Researcher: What is the target, and where does the binder sit on it?

Modeller: It is a tail terminator protein from Alistipes, possibly just one domain of it. The site is mostly loops, with a small contribution from strands.

Researcher: The target sequence is: MNEVLIELIGRLRERMPELSLIDEDYGQLETDAGDQYPVTFPCVLLSGLTVQWEEMGAMPANIQRGTAEMTVRLGIDCYDDTHAGSGTTDRIADRARLLRRLTDCLHGYRPRGSLEPVKRVRSRPVTTAYGVKVYETTYRWRMTERLAETS

The starting design, a helical minibinder of 63 residues, is: PENWLDLTRAQRKELYRRILEGPTPENLAIYHAGRRAADREGKAAMRREVTEIHREIRAEQAQ

Here is the predicted structure of the unmutated complex.
């Protein structure tokens, strides 16, 4: 697991105790495999970190700079929303509030080794599957990574 | 029991607690056999119940 993913999971656990599950995304919202861990809601799933490394020679040979991107999925169980005690507008507001808290937790945060704060760069339209609403947001930041020195 | 739907609420909570401590093919199979046997509404009810059980266990651990 990438050290940055571990750090981000820790931050989410600390800042958003209302999240029932925080995990790597391995497709658990789209599958129902017999060895799959039960998903509880609301959940946040972190897609694998993608880094585009730069080929610049301005840094020591064992230090690289790159642009990181990570997609974060927020899953909210909405199957019984029509039976909740609050109206449709209240349910939309509750989801928006949770998504806003997630955004506030990540946008502007500086993980270890970052050269700039994490920034929200894309939001995809919400999708719905089996009563679960899924919000996908992509975050981007610049980072460095120190490699082993050649002896 | 052959699957999750055959368990009492107390048995479901204990099974989930064991899954939280360390999933095994055996305890996951009981859960997923219930999911396969349930219709759409039943699957939704299962995941709501598991979420409620999870919250109960976390509340116990916070005390």
């Amino acid at each position: 697991m990438n050290e940055v993913l571990i750090e981000l999971i820790g931050r989410l656990r600390e800042r958003m105790p209302e999240l029932s599950l925080i995990d790597e995304d391995y497709g658990q919202l789209e599958t129902d495999a017999g060895d799959q861990y039960p998903v509880t809601f609301p959940c946040v799933l972190l897609s694998g970190l993608t880094v585009q490394w730069e080929e610049m020679g301005a840094m020591p040979a064992n230090i690289q700079r790159g642009t990181a991107e990570m997609t974060v999925r927020l899953g909210i169980d909405c199957y019984d929303d029509t039976h909740a005690g609050s109206g449709t507008t209240d349910r939309i507001a509750d989801r928006a509030r949770l998504l806003r808290r997630l955004t506030d937790c990540l946008h502007g945060y500086r993980p270890r080794g970052s050269l700039e704060p994490v920034k929200r760069v894309r939001s995809r339209p919400v999708t719905t599957a089996y009563g679960v609403k899924v919000y996908e947001t992509t975050y981007r930041w610049r980072m460095t990574e120190r490699l082993a020195e050649t002896s | 029991p052959e699957n999750w739907l055959d368990l009492t609420r107390a048995q479901r909570k204990e099974l989930y607690r064991r899954i939280l401590e360390g999933p095994t093919p055996e305890n996951l199979a009981i859960y997923h056999a219930g999911r396969r046997a349930a219709d759409r509404e039943g699957k939704a009810a299962m995941r709501r119940e598991v979420t409620e059980i999870h919250r109960e266990i976390r509340a116990e651990q916070a005390q």

How should I read the comparisons?

Modeller: All structures and outcomes here come from computed predictions, not measurements. Each trial makes one substitution in the running best and is judged against it.

Researcher: The first trial puts asparagine in place of the binder's His32, in helix 2. The histidine hydrogen-bonds to the backbone of target Ala33 and Gln36 and rests against Gly34. What happens?

Modeller: Predicted affinity increases, and this becomes the running best. Asn32 keeps the bond to Gln36 and packs against target Asp35, while binder Arg35 gains bonds to the target backbone at Asp32 and Gly34. The smaller side chain may let that arginine settle against the loop.

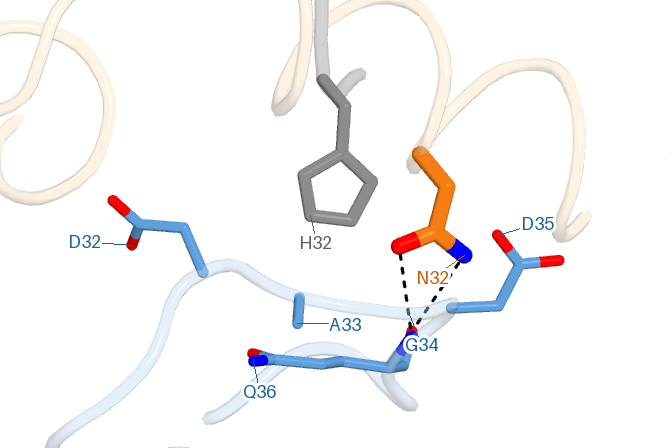
Asparagine in place of His32 beside target residues Asp32 to Gln36, with the old side chain gray, the new one orange and the target's residues blue. Dashes in these pictures mark polar contacts in a single prediction; the text follows the consensus of the predictions, so the two can differ.

Researcher: What about methionine in place of the binder's Val50, which sits in helix 3 against target Thr40?

Modeller: The variant is expected to be a much weaker binder. Methionine touches target Pro38 as well as Thr40, but binder Arg35 loses a backbone bond. The longer chain probably crowds a spot sized for valine.

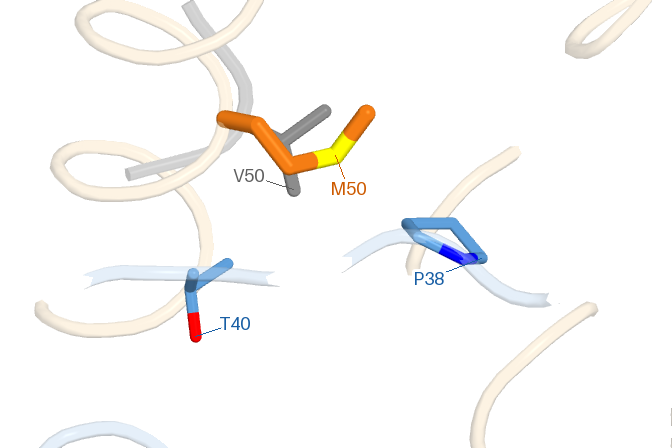
Methionine in place of Val50, with target Pro38 and Thr40.

Researcher: Binder Arg48, also in helix 3, lies against target Asp77 and Tyr79. How does histidine do there?

Modeller: It ranks about the same and is not kept. Histidine hydrogen-bonds to Asp77 and still touches Tyr79, apparently an even trade.

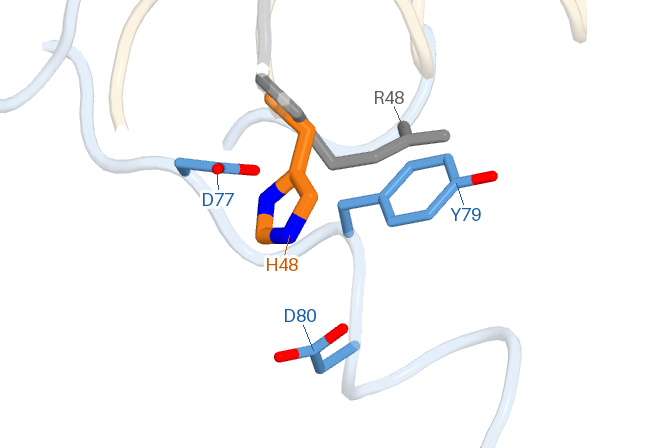
Histidine in place of Arg48, with target Asp77, Tyr79 and Asp80.

Researcher: Suppose glutamine goes in place of the binder's Asn32, which touches target Asp35 and bonds to the backbone of Gln36.

Modeller: Predicted affinity decreases. Glutamine retains the backbone bond but leaves Asp35, and binder Arg36 loses its salt bridge to that aspartate. Binder Arg35 gives up contacts too. The amide is the same, so the extra methylene likely upsets the fit along the loop.

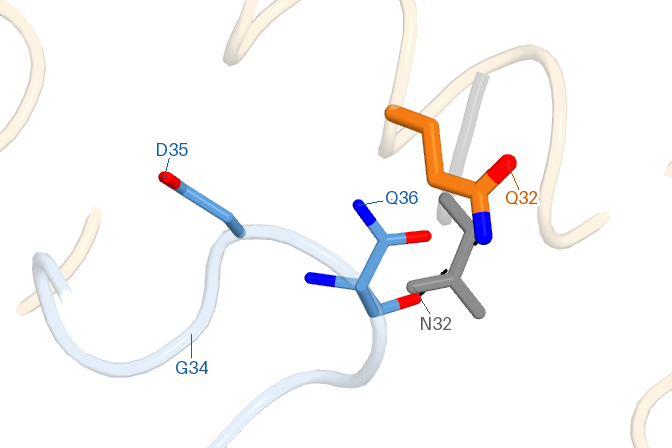
Glutamine in place of Asn32, with target Gly34, Asp35 and Gln36.

Researcher: In helix 3, binder Arg47 hydrogen-bonds to target Gln36 and the backbone of Gln28, and lies across Val39 and Phe41. What does valine do in its place?

Modeller: It is predicted to destabilize the complex. Of those contacts, only the one with Phe41 survives. Valine is short and has no side-chain hydrogen-bond donor, which plausibly explains the loss.

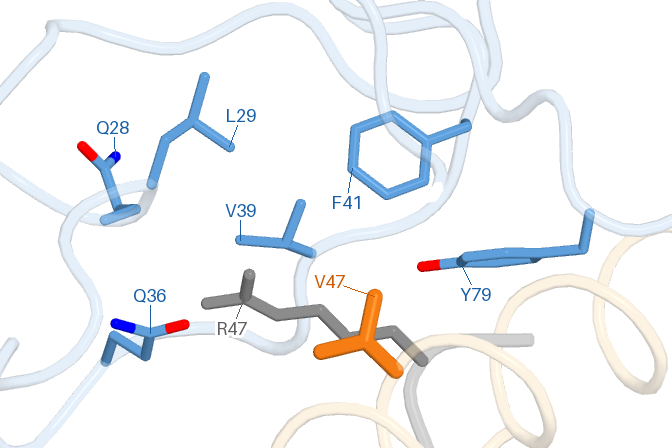
Valine in place of Arg47, with target Gln28, Gln36, Val39 and Phe41.

Researcher: And glutamate in place of the binder's Arg48, reversing the charge that rests on target Asp77 and Tyr79?

Modeller: Predicted affinity is essentially unchanged, so arginine stays. Glutamate touches only Tyr79. Even with an aspartate nearby, charge seems to matter little at this position.

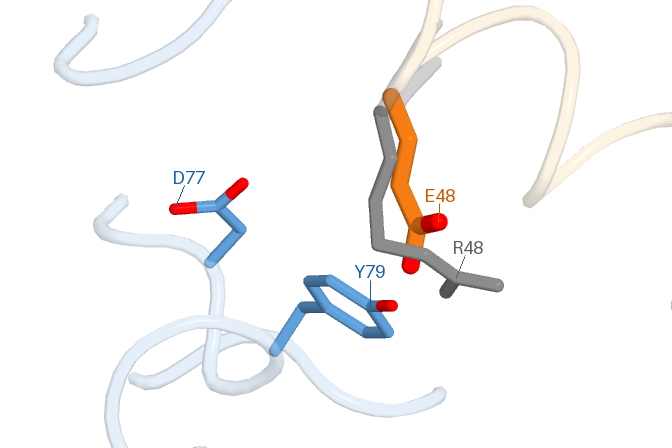
Glutamate in place of Arg48, with target Asp77 and Tyr79.

Researcher: Binder Arg40, early in helix 3, both packs against and hydrogen-bonds to target Tyr130. What if it becomes histidine?

Modeller: The two designs rank about level, and the running best stands. Histidine keeps the packing without the hydrogen bond, which suggests that bond contributes little.

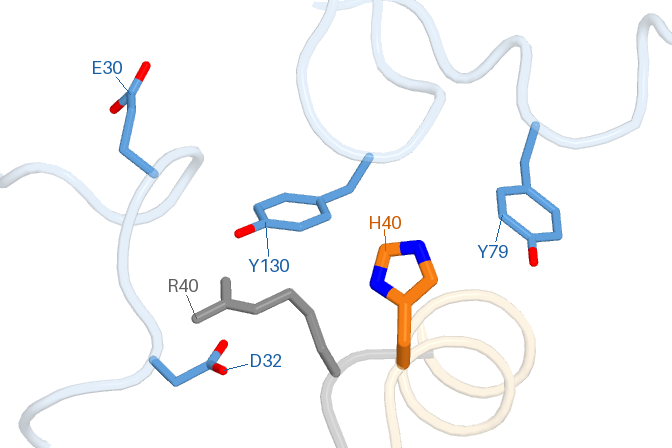
Histidine in place of Arg40, with target Tyr130 and nearby Glu30, Asp32 and Tyr79.

Researcher: Now take aspartate in place of the binder's Asn32, the residue contacting target Asp35 and the Gln36 backbone.

Modeller: Predicted affinity decreases sharply. Aspartate bonds to the backbone of Asp35, but brings its negative charge close to that residue's own, and binder Arg35 loses its bonds to target Asp32 and Gly34. Since asparagine and aspartate have nearly the same shape, repulsion is the likely cause.

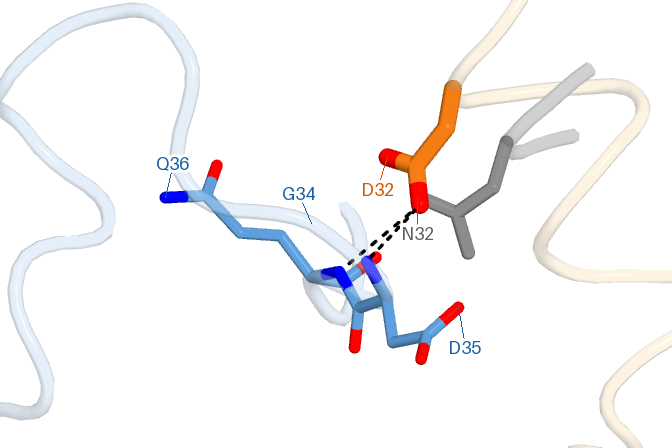
Aspartate in place of Asn32, with target Gly34, Asp35 and Gln36.

Researcher: Binder Arg35, in helix 2, bonds to the backbone of target Asp32 and Gly34 and leans on Gln36. How does lysine compare?

Modeller: It is expected to be a weaker binder. Lysine hydrogen-bonds to Gln36 but makes neither backbone bond. The charge is preserved, so what seems to count is arginine's broad guanidinium group, which can reach several backbone carbonyls at once.

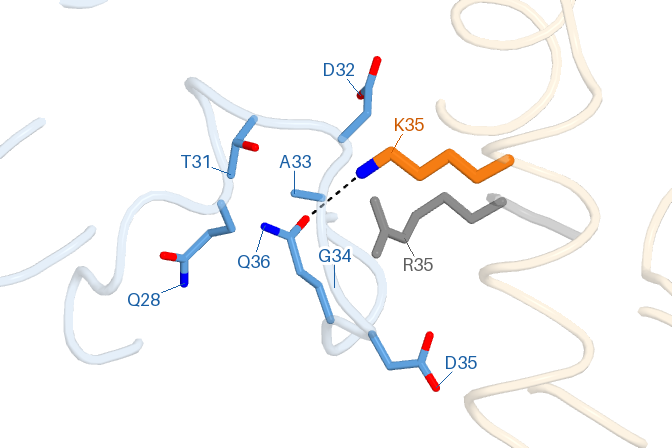
Lysine in place of Arg35, with target Gln28 and the loop from Thr31 to Gln36.

Researcher: What about leucine in place of the binder's Arg58, which bonds to the backbone of target Pro17 from late in helix 3?

Modeller: There is no real change in rank, and leucine is not adopted. It makes no lasting contact with the target, so the arginine's bond at this edge appears dispensable.

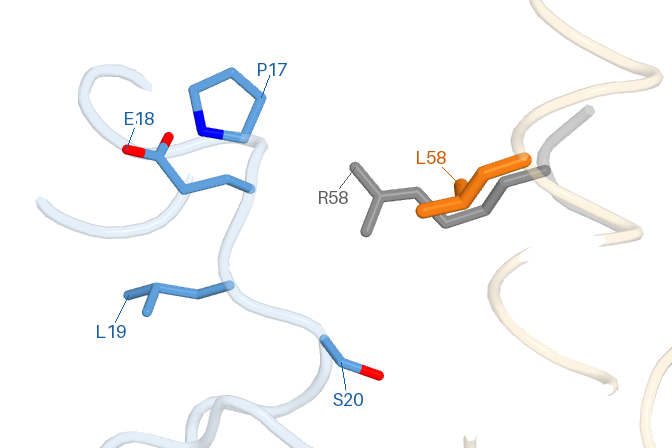
Leucine in place of Arg58, with target residues Pro17 to Ser20.

Researcher: Binder Ala44, in helix 3, has no consistent contact with the target. What does leucine do there?

Modeller: It is predicted to stabilize the complex, and the running best now carries both Asn32 and Leu44. Leucine reaches target Thr31 and Tyr130, probably filling space that alanine leaves empty. The binder's arginines adjust as well: Arg40 meets Thr31, Arg47 bonds to the backbone of target Leu29, and Arg35 trades the backbone of target Asp32 for that of Ala33.

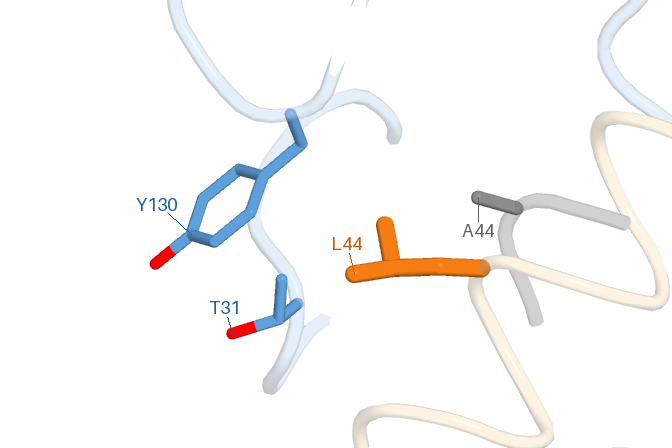
Leucine in place of Ala44, with target Thr31 and Tyr130.

Researcher: In that design, binder Arg35 holds the backbone of target Ala33 and Gly34 and packs against Gln36. What happens with threonine in its place?

Modeller: The variant ranks lower. Threonine only grazes Gly34. Although it is polar, it appears too short to replace the arginine's bonds to the loop.

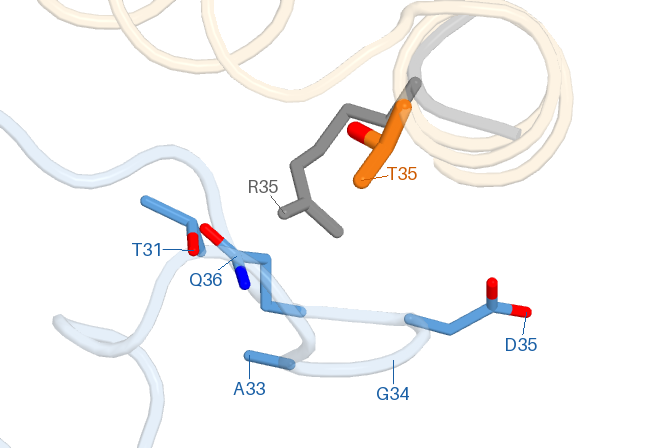
Threonine in place of Arg35, with target Ala33, Gly34, Asp35 and Gln36.

Researcher: How about arginine in place of the binder's Asn32, which sits against target Asp35 and bonds to the Gln36 backbone?

Modeller: That is expected to be a far weaker binder. Arginine bonds to both the backbone and side chain of Gln36, but forms no salt bridge with Asp35. The pose shifts, pulling binder Ile19 and Pro23 off target Tyr37, and binder Tyr16 off target Thr40. Its bulk likely costs more than its bonds return.

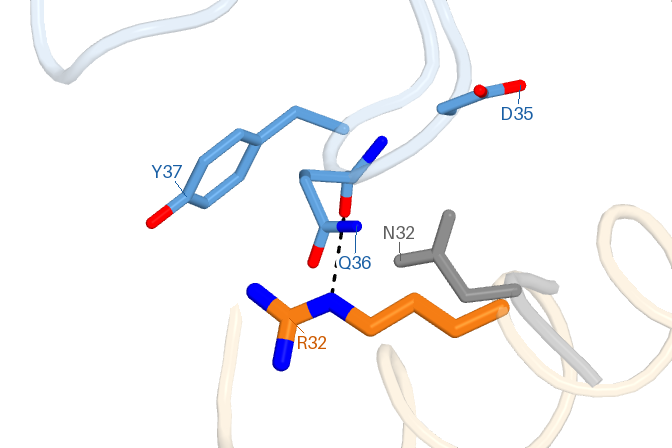
Arginine in place of Asn32, with the old binder laid onto the new pose and target Asp35, Gln36 and Tyr37 drawn.

Researcher: Binder Tyr31, in helix 2, packs against target Pro38. What if lysine takes its place?

Modeller: It ranks far lower, and the prediction settles on no reliable arrangement of the complex, so there are no new contacts to describe. Aromatic rings pack well against proline, and a flexible, charged chain presumably cannot supply that surface.

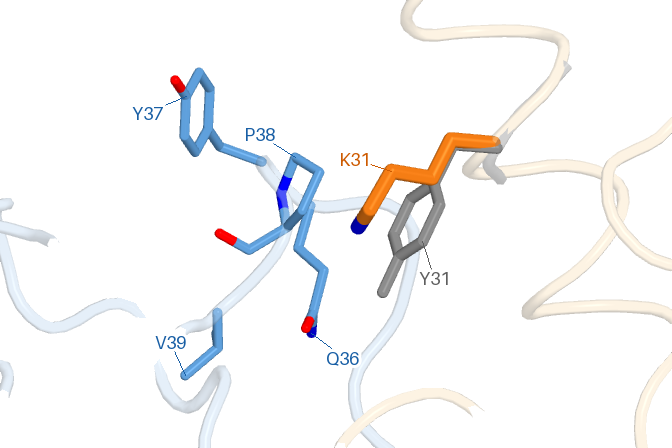
Lysine in place of Tyr31, with the variant laid onto the earlier design's pose and target residues Gln36 to Val39 drawn.

Researcher: Consider methionine in place of the binder's Arg47, which now bonds to the backbone of target Leu29 and lies on Val39 and Phe41.

Modeller: Predicted affinity decreases. Methionine keeps both packing contacts but loses the backbone bond, and binder Leu44 slips off target Thr31. Together with the valine trial, this suggests that nonpolar packing is not enough and the polar tip matters.

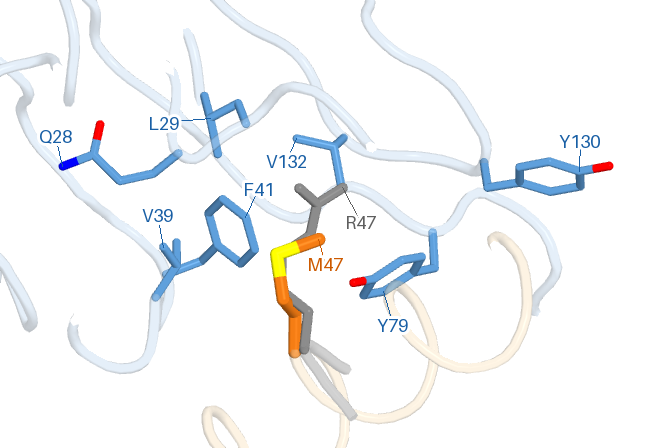
Methionine in place of Arg47, with target Leu29, Val39 and Phe41.

Researcher: With Leu44 present, what does aspartate do in place of the binder's Asn32, which still contacts target Asp35 and the Gln36 backbone?

Modeller: Again it is predicted to destabilize the complex greatly. This time aspartate retains both contacts, yet the two negative charges remain close. That strengthens the case for repulsion.

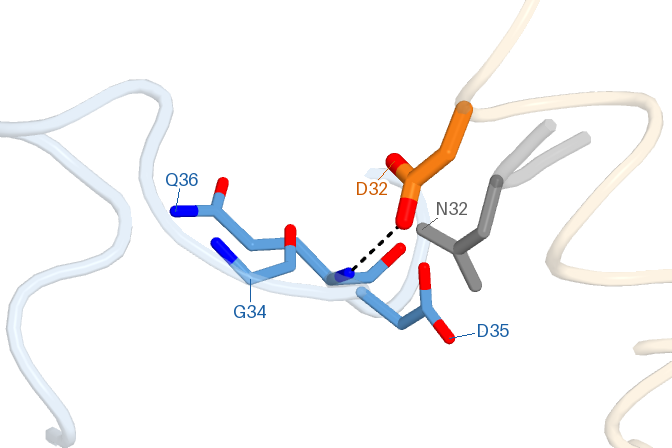
Aspartate in place of Asn32 in the Leu44 design, with target Gly34, Asp35 and Gln36.

Researcher: And alanine in place of the binder's Arg35, with its bonds to target Ala33 and Gly34 and its packing on Gln36?

Modeller: Predicted affinity decreases steeply. Alanine has no steady hold on the target, and binder Arg55 loses its bond to the backbone of target Phe41. A methyl group can presumably replace neither the arginine's bonds nor its packing.

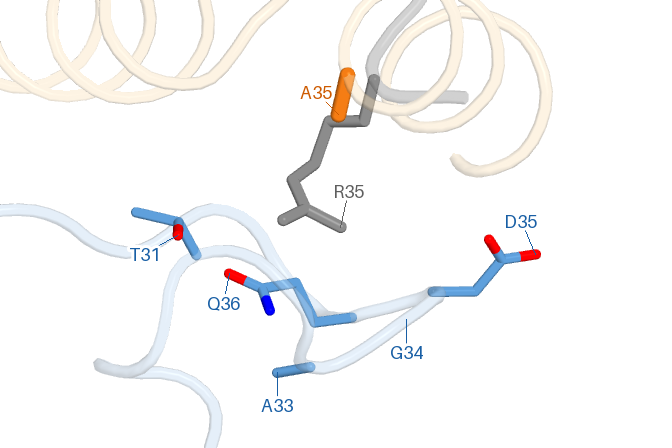
Alanine in place of Arg35, with target Ala33, Gly34, Asp35 and Gln36.

Researcher: Binder His54, in helix 3, rests on target Ser20 and Thr40. How does glutamate fare there?

Modeller: It is expected to bind about equally well, and histidine stays. Glutamate hydrogen-bonds to Ser20 and still touches Thr40, so either polar side chain seems to serve.

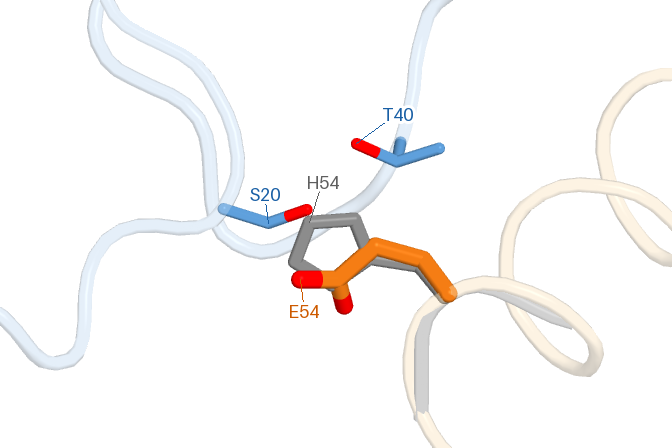
Glutamate in place of His54, with target Ser20 and Thr40.

Researcher: What about lysine in place of the binder's Arg35 in the Leu44 design, where the arginine bonds to the backbone of target Ala33 and Gly34?

Modeller: It ranks much lower, a larger drop than before. Lysine forms a salt bridge with target Asp32 but loses the backbone bonds, and binder Arg40 and Leu44 both leave target Thr31. A charge pair apparently cannot make up for the hold on the loop's backbone.

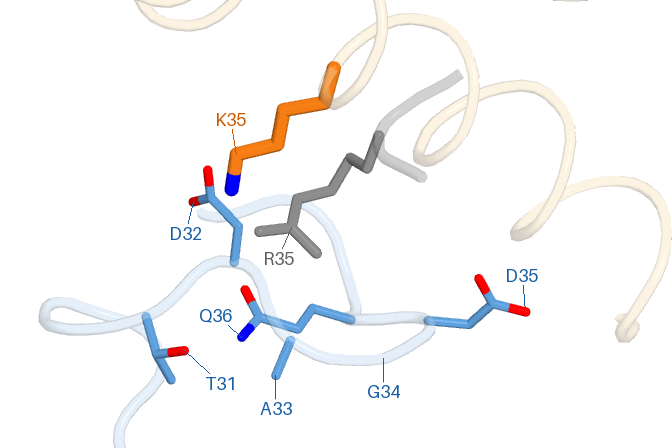
Lysine in place of Arg35 in the Leu44 design, with target residues Thr31 to Gln36.

Researcher: Which design comes out best overall?

Modeller: The one with asparagine in place of His32 and leucine in place of Ala44. It ranks far higher than the start, and its interface is predicted with confidence. Its sequence is: PENWLDLTRAQRKELYRRILEGPTPENLAIYNAGRRAADREGKLAMRREVTEIHREIRAEQAQ

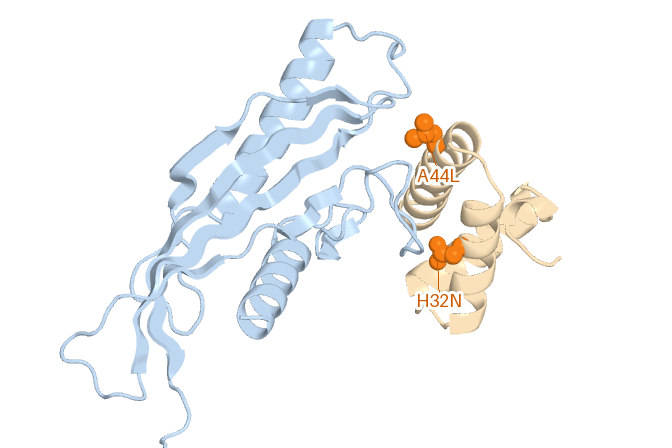
The whole final complex, with the target pale blue, the binder pale orange and the side chains that differ from the start, Asn32 and Leu44, as orange spheres.

Researcher: So what does this target want from a binder?

Modeller: The predictions favor a close hold on the target loop from Gln28 to Phe41, through backbone hydrogen bonds and well-fitted packing. In binder helix 2, that means tyrosine at 31 against target Pro38, a small neutral amide at 32 beside target Asp35 and Gln36, and arginine at 35 to bond to the loop's backbone.

In binder helix 3, they favor leucine at 44 against target Thr31 and Tyr130, arginine at 47 to combine a backbone bond with packing on target Val39 and Phe41, and compact valine at 50. Binder Tyr16, Ile19, Pro23 and Leu28 add packing around target Tyr37 and Pro38, though no trial varies them. Binder positions 40, 48, 54 and 58 tolerate the substitutions tried.

On the binder, the predictions argue against negative charge or extra bulk at 32, lysine at 31, lysine or short side chains at 35, nonpolar replacements at 47, and a longer chain such as methionine at 50.